Nanobody variants against a NifU N-terminal domain-containing protein

The site poses a mixed chemical problem: a binder must cover nonpolar side chains set among charged and polar ones on a helix, while also meeting a neighbouring proline-rich loop. The target is the NIF system FeS cluster assembly NifU N-terminal domain-containing protein from Hyphomicrobiales, and the binder is a 123-residue nanobody. All structures and effects on binding described here are computed predictions, not laboratory measurements.

Target sequence: MSDNIYSDKILEYAAHISRIGRLNNPDATSKKQAHPCGSTITVDLKVEDHIVIDFAHEIHACVLGQASASLLASHIIGQTTQDLKILRKVIYQMLTQDGPSPQAPFEDFSCLQPIKDYKVRHAATLLPFDATIDCIQQIEENKCSNHSFDKKK

Starting nanobody: QLQLQESGPGLVKPSETLSLTCTVSGGSVSDSSYAWGWIRQPPGKGLEWIGDINILYRPNYNPSLENRVTISVDTSKNQFSLKLSSVTAADTAVYYCARGNFLSEAGGLFDVRGQGTLVTVSS

The two are predicted to dock like this:
């Protein structure tokens, strides 16, 4: 048993996952699967003025994936889409490239840092962020297309 | 237009702490899309990255210097700073503050830098 990655904070987040379910009218939905473990997530996202106003998810993953999804769900409301893109890159670099850990308002995400030594777990850990960034990309692409169309009026 | 200006003493005694400040105008140190950093160029040598900071991540330091370096941000003054402790003659260099786009996939860390300030370590 590796006590290094199953900190009290990891276990607490995995035990208390908020925002489980689906949104009635999301702006985007993303379904992702992590290989090789087969973890899955569905994320529904609503964004207004580049700020996340609602979020829901369904997650089927190991404890580390559950903790990662729980961390994101607990911190995502009120965040800008830009800061979420930064956060995903910070987590990715922390896990894979010896990058620095996050600080406020995302300092709790530092509890994911010990996972850097367990490469097979990286995909499951990143899954909630990947699905969320996909939702943001869908929303931005849709608004860009609508904005370009409106400009031609 | 973004401007970066280094300030601080040009002469530091061995074993003391080198301390520099970068004042940012035409931009904000609180903008999460940018990394704010320090580089230096010792006489006759290439540029050396010292470290960088972003408002959303903890300071990122050159491993060869990390035990002696502190980079910090003062958002109220729109400044960031460098402290390098226990200096020797090997720390004599032109020091530059710099900015880079954190989301950029390009290999280069910084796209804007200050004019530089020479710091000499001498007894």
């Amino acid at each position: 048993m590796s006590d290094n990655i199953y900190s009290d904070k990891i276990l607490e987040y995995a035990a208390h996952i908020s925002r489980i379910g689906r949104l009635n009218n999301p702006d985007a939905t993303s379904k992702k699967q992590a290989h090789p473990c087969g973890s899955t997530i569905t994320v529904d996202l609503k964004v207004e003025d580049h700020i996340v106003i609602d979020f829901a998810h369904e997650i089927h993953a190991c404890v580390l994936g559950q903790a990662s999804a729980s961390l994101l769900a607990s911190h995502i409301i009120g965040q800008t889409t830009q800061d979420l893109k930064i956060l995903r890159k910070v987590i990715y670099q922390m896990l894979t490239q010896d990058g620095p850990s996050p600080q406020a308002p995302f300092e709790d995400f530092s509890c994911l840092q010990p996972i850097k030594d367990y490469k097979v777990r990286h995909a499951a850990t990143l899954l909630p962020f990947d699905a969320t960034i996909d939702c943001i990309q869908q929303i931005e692409e849709n608004k860009c297309s609508n904005h370009s169309f409106d400009k031609k009026k | 237009q973004l401007q970066l200006q280094e300030s601080g003493p040009g002469l530091v005694k061995p074993s003391e702490t080198l301390s520099l400040t970068c004042t940012v105008s035409g931009g904000s140190v609180s903008d999460s899309s940018y990394a704010w950093g320090w580089i230096r160029q010792p006489p006759g040598k290439g540029l050396e990255w010292i470290g960088d900071i972003n408002i959303l991540y903890r300071p990122n330091y050159n491993p060869s210097l990390e035990n002696r370096v502190t980079i910090s941000v003062d958002t109220s003054k729109n400044q960031f700073s460098l402290k390098l402790s226990s200096v020797t003659a090997a720390d004599t260099a032109v020091y530059y503050c710099a900015r880079g786009n954190f989301l950029s996939e390009a290999g280069g860390l910084f796209d804007v830098r200050g004019q530089g300030t020479l710091v000499t370590v001498s007894s």

Numbering runs sequentially along each chain and follows no antibody scheme. Each mutant is made from, and compared with, the template, meaning the best design so far.

Mutant 1. S33D replaces a CDR1 serine that only grazes target Q82 and I86. The edit is predicted to make the nanobody a far looser binder. No reliable pose emerges, perhaps because a carboxylate is unwelcome near the target's nonpolar I86 and acidic D83.

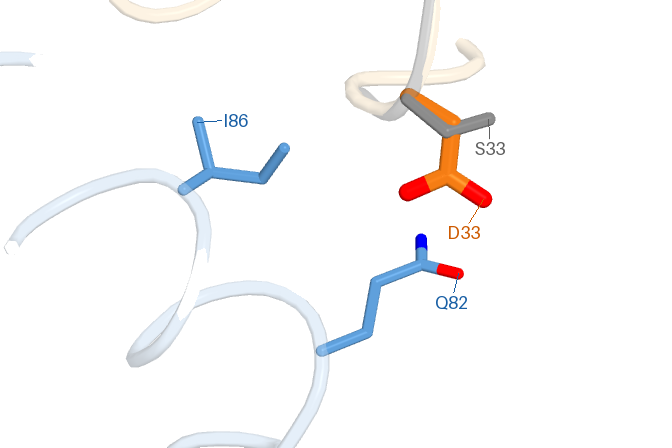
S33D on the template pose near target Q82 and I86, with the old side chain gray, the new one orange and target residues blue. Dashes in these pictures mark polar contacts in a single prediction; the text follows the consensus of the predictions, so the two can differ.

Mutant 2. Y57I changes a CDR2 tyrosine that rests against target V90 and P100 and has a backbone hydrogen bond to Q103. This greatly weakens predicted affinity. The binding geometry is uncertain, but a short, branched side chain probably cannot fill the ring's place between helix and loop.

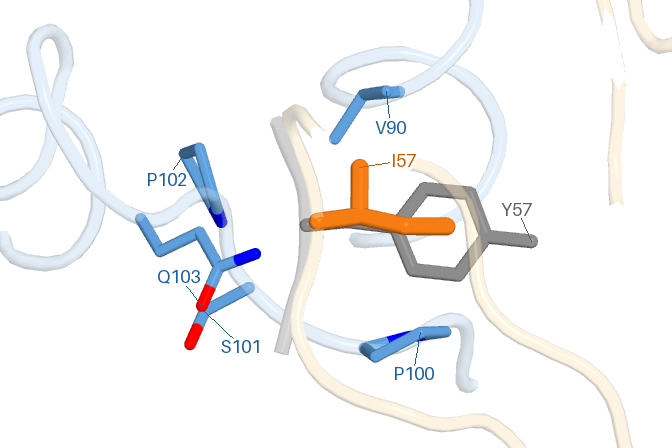
Y57I with target V90 and P100 through Q103.

Mutant 3. S104I alters a CDR3 serine with a backbone hydrogen bond to target K89. With this edit, modelled binding weakens sharply. The nanobody cannot be placed with confidence, and the serine's backbone contact does not explain so large a loss.

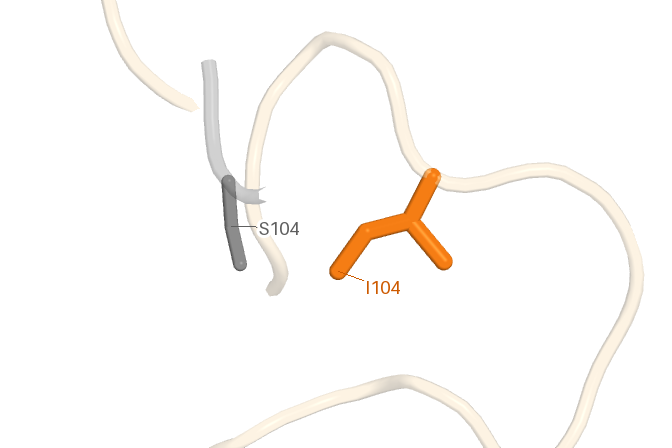
S104I on the template pose, with no target residue near enough to draw.

Mutant 4. S33Y puts tyrosine where serine lightly brushes target Q82 and I86. When it is introduced, the predicted complex is much weaker. No dependable pose results; the large, rigid ring may not fit beside the helix.

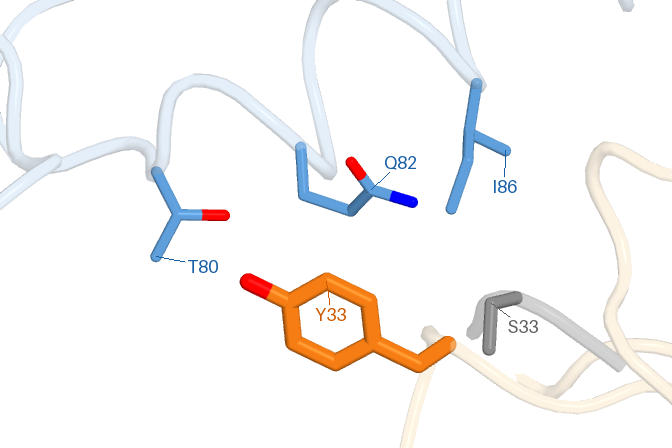
S33Y with target T80, Q82 and I86.

Mutant 5. I55P replaces a CDR2 isoleucine whose backbone hydrogen-bonds to target Q103. In the computed complex, this variant binds more favorably and becomes the template. Proline keeps that bond, and binder R58 gains one to the backbone of target P102. By restricting backbone rotation, proline may hold CDR2 in a shape suited to the target loop.

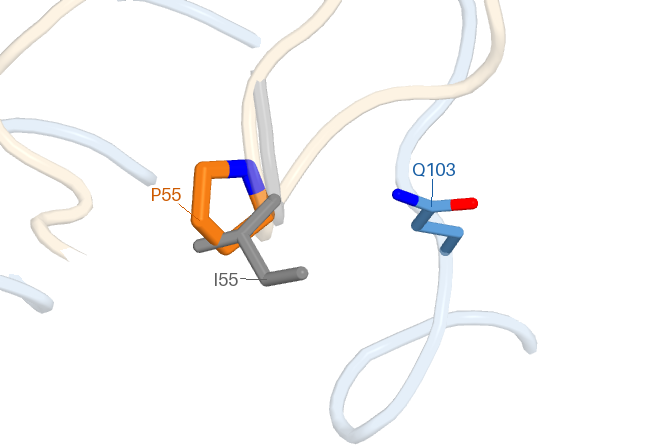
I55P with target Q103.

Mutant 6. F102L changes a CDR3 phenylalanine that lies across target I86, K89, V90 and Q93, with a backbone hydrogen bond to K89. The edit is expected to give a tighter binder and is carried forward. Leucine retains only the I86 packing and the K89 bond, while binder S104 loses its own bond to K89. These reduced contacts do not account for the gain.

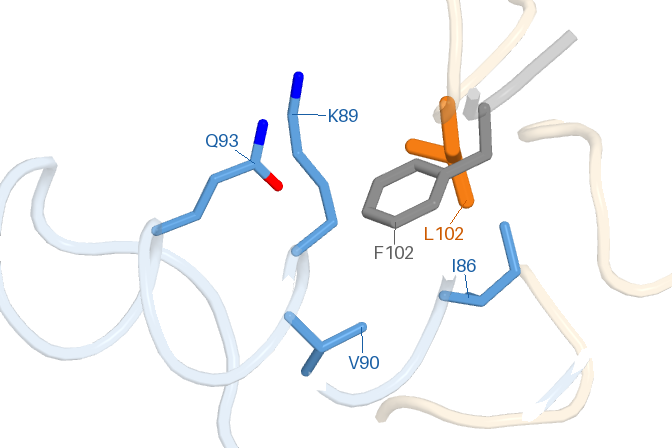
F102L with target I86, K89, V90 and Q93.

Mutant 7. R58H replaces a CDR2 arginine that pairs backbone to backbone with target S101. Predicted affinity falls steeply. The mutant has no well-defined pose, possibly because a ring so close to the main chain disturbs that pairing.

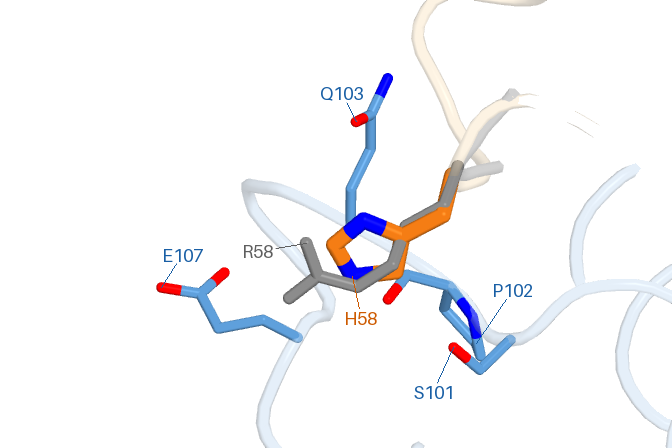
R58H with target S101, P102, Q103 and E107.

Mutant 8. S32Y enlarges a CDR1 serine that hydrogen-bonds to target D83. With tyrosine here, computed binding weakens greatly. Its contacts cannot be assigned reliably, but the hydroxyl would sit much farther from the backbone, probably too far to replace that of serine.

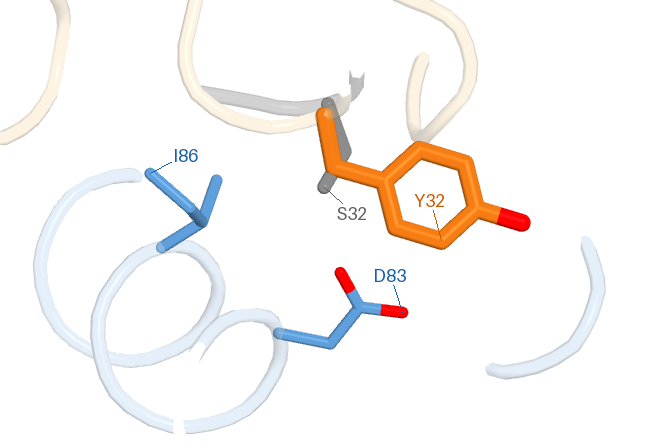
S32Y on the template pose, with target D83 and I86.

Mutant 9. S33L replaces a serine that, in the current template, hydrogen-bonds to target Q82. When leucine is introduced, the predicted complex is tighter, and the edit joins the template. Leucine makes only glancing contact with target Q82 and I86, while binder S32 gains a hydrogen bond to Q82. Uncharged and smaller than tyrosine, leucine may help CDR1 settle against the helix.

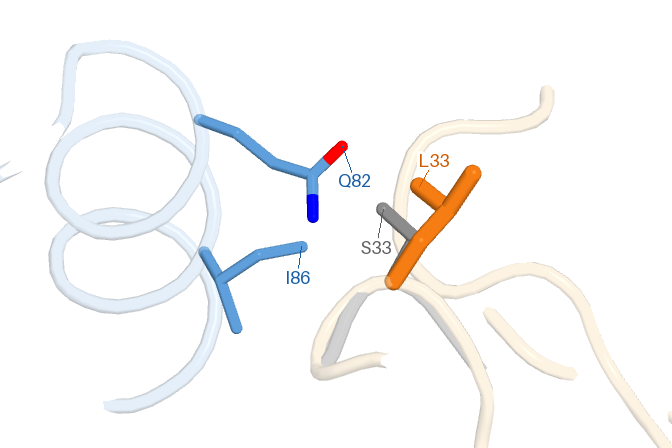
S33L with target Q82 and I86.

Mutant 10. R58G removes an arginine that now hydrogen-bonds to target S101 and S110 and lies against Q103, besides pairing with the S101 backbone. In the modelled complex, the variant binds less favorably than the template. Glycine scarcely reaches Q103. Binder L56 gains contact with target L87, but hydrogen bonds from binder D31 and S32 to target Q82, and from binder N54 to target Q103, disappear. Arginine therefore seems to help position both CDR1 and CDR2.

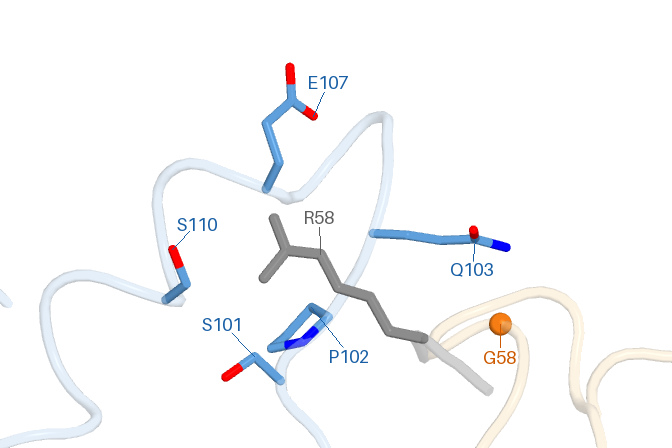
R58G with target S101, P102, Q103, E107 and S110.

Mutant 11. L56F enlarges a CDR2 leucine that nestles against target D83, I86 and F106 and pairs with the Q103 backbone. The edit is predicted to make a looser binder. Phenylalanine keeps these contacts and adds target L87, but binder D31 and S32 lose their hydrogen bonds to the helix. The extra bulk may displace CDR1.

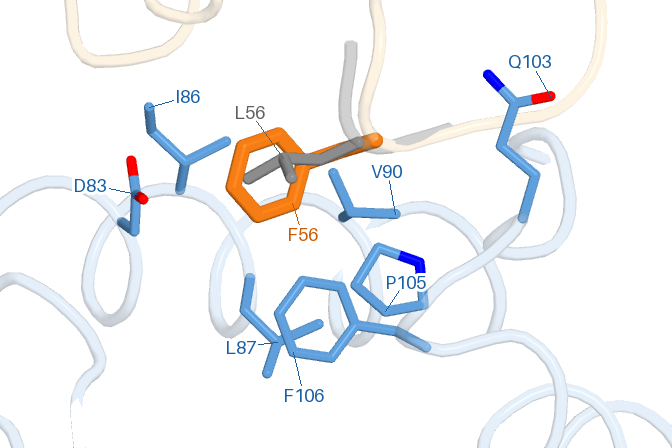
L56F with target D83, I86, L87, Q103 and F106.

Mutant 12. G107A adds a methyl group to a CDR3 glycine with a backbone hydrogen bond to target Q93. This leaves predicted affinity about as it is, and the template keeps glycine. Alanine has no persistent target contact, suggesting that the bond contributes little.

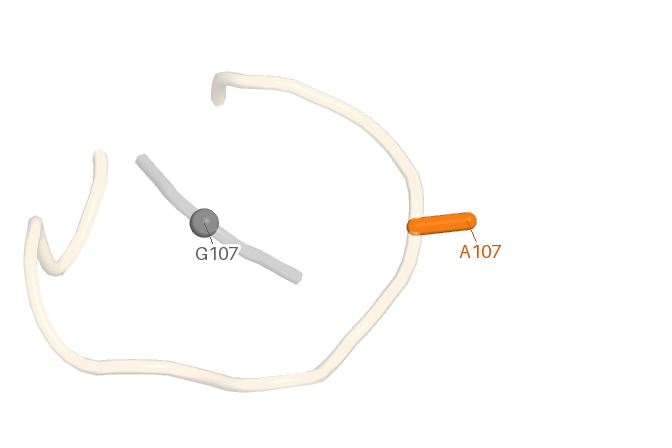
G107A with the template laid onto the mutant pose and no target residue near enough to draw.

Mutant 13. N60I replaces a CDR2 asparagine that sits against target P100. With isoleucine, predicted binding weakens. The new side chain contacts both target G99 and P100, but binder R58 no longer lies against target Q103. Disturbing that arginine may cost more than the added contact returns.

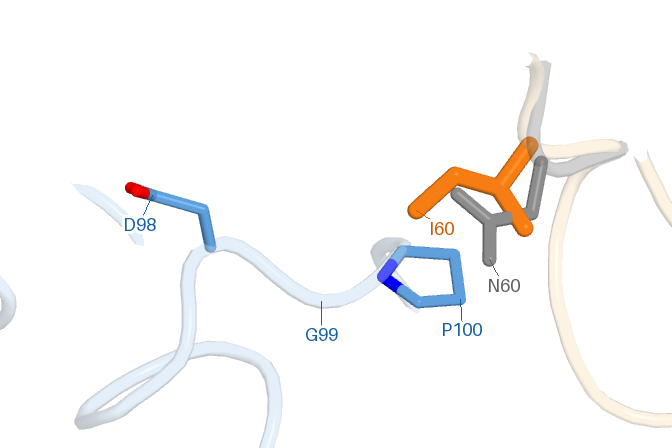
N60I with target D98, G99 and P100.

Mutant 14. R58H recurs, now on the template carrying S33L, where arginine engages target S101, Q103 and S110. When histidine is introduced, the computed complex is again far weaker, with no trustworthy pose. Glycine fares less badly on this template, so the ring probably imposes a penalty beyond the loss of arginine.

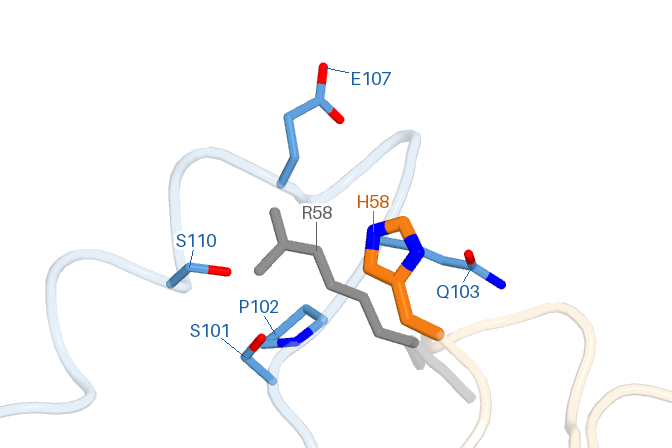
R58H on the template pose, with target S101, Q103, E107 and S110.

Mutant 15. Y57L replaces the tyrosine that spans target V90 and P100 and bonds through its backbone to Q103. In the modelled complex, this variant binds far less favorably. Leucine keeps the same partners, yet binder D31, R58 and L102 lose contacts with target Q82, Q103 and I86, respectively. Together with Y57I, this suggests that tyrosine's shape seats the whole interface.

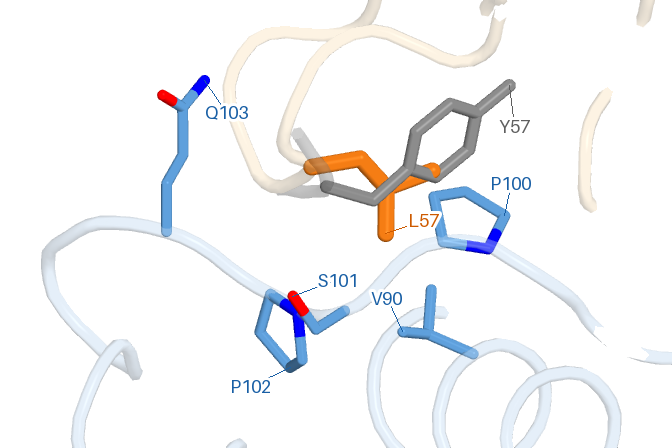
Y57L with target V90 and P100 through Q103.

Mutant 16. L56E puts glutamate where leucine meets target D83, I86 and F106 and the Q103 backbone. The edit is expected to give a much looser binder. The pose is unresolved; burying a negative charge among nonpolar groups and beside an aspartate is probably costly.

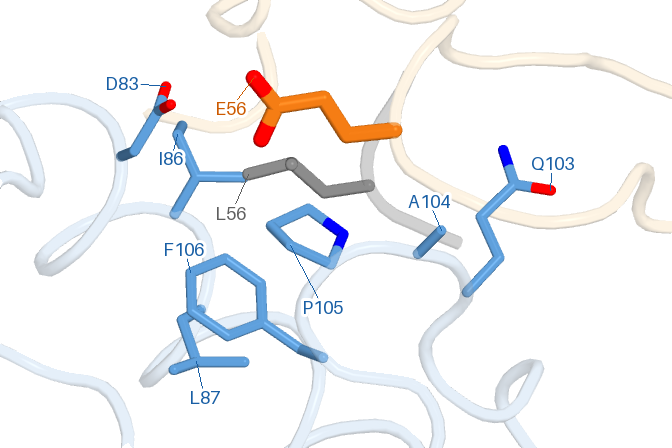
L56E on the template pose, with target D83, I86, L87, Q103 and F106.

Mutant 17. L103D changes a CDR3 leucine that leans on target K85 and I86. This greatly lowers computed affinity. Aspartate only skims target I86 and K89. Despite the nearby lysines, this patch appears to reward nonpolar coverage more than an opposite charge.

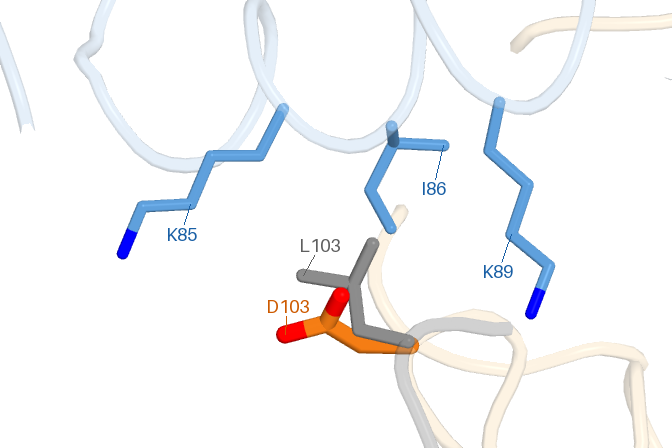
L103D with target K85, I86 and K89.

Mutant 18. N54Y replaces a CDR2 asparagine that has a backbone hydrogen bond to target Q103. With this edit, predicted binding weakens severely. No convincing pose is found, and the larger ring may crowd the target helix.

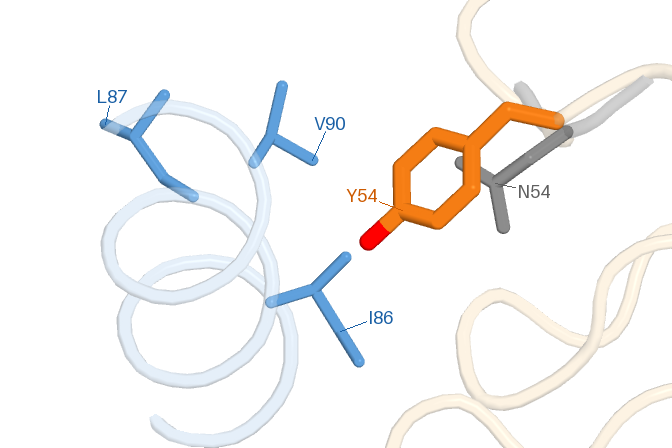
N54Y on the template pose, with target I86, L87 and V90.

The best design of the series is S33L+I55P+F102L. It is predicted to bind far better than the starting nanobody, and its interface is modelled with confidence.

Final sequence: QLQLQESGPGLVKPSETLSLTCTVSGGSVSDSLYAWGWIRQPPGKGLEWIGDINPLYRPNYNPSLENRVTISVDTSKNQFSLKLSSVTAADTAVYYCARGNLLSEAGGLFDVRGQGTLVTVSS

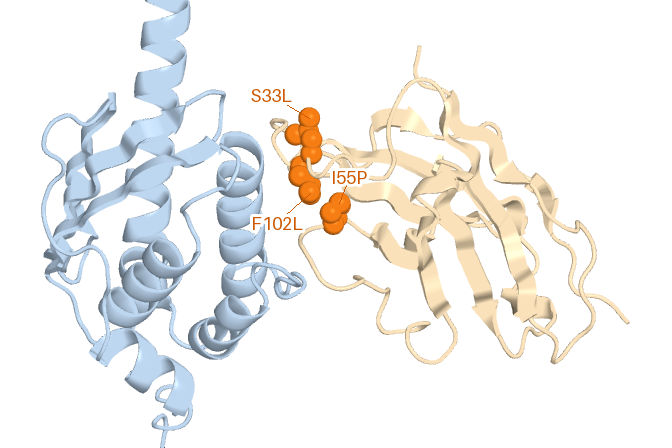
The final complex, with the target pale blue, the binder pale orange and side chains that differ from the start as orange spheres.

The predictions favor a binder whose CDR2 backbone hydrogen-bonds to target S101 and Q103 while its side chains bridge loop and helix. In that CDR they prefer a compact N54, a rigid P55, a medium-sized nonpolar L56, an aromatic Y57, a long hydrogen-bonding R58, and asparagine over isoleucine at 60. In CDR1, binder D31 and a small S32 supply hydrogen bonds at the Q82 and D83 end of the target helix, with leucine preferred at 33. In CDR3, leucines at 102 and 103 cover target I86, and serine is favored over isoleucine at 104, while 107 accepts glycine or alanine.

The predictions disfavor acidic residues at binder positions 33, 56 and 103, new aromatic rings at 32, 33, 54, 56 and 58, and aliphatic replacements for Y57. They also disfavor extra local packing that comes at the expense of contacts elsewhere in the interface.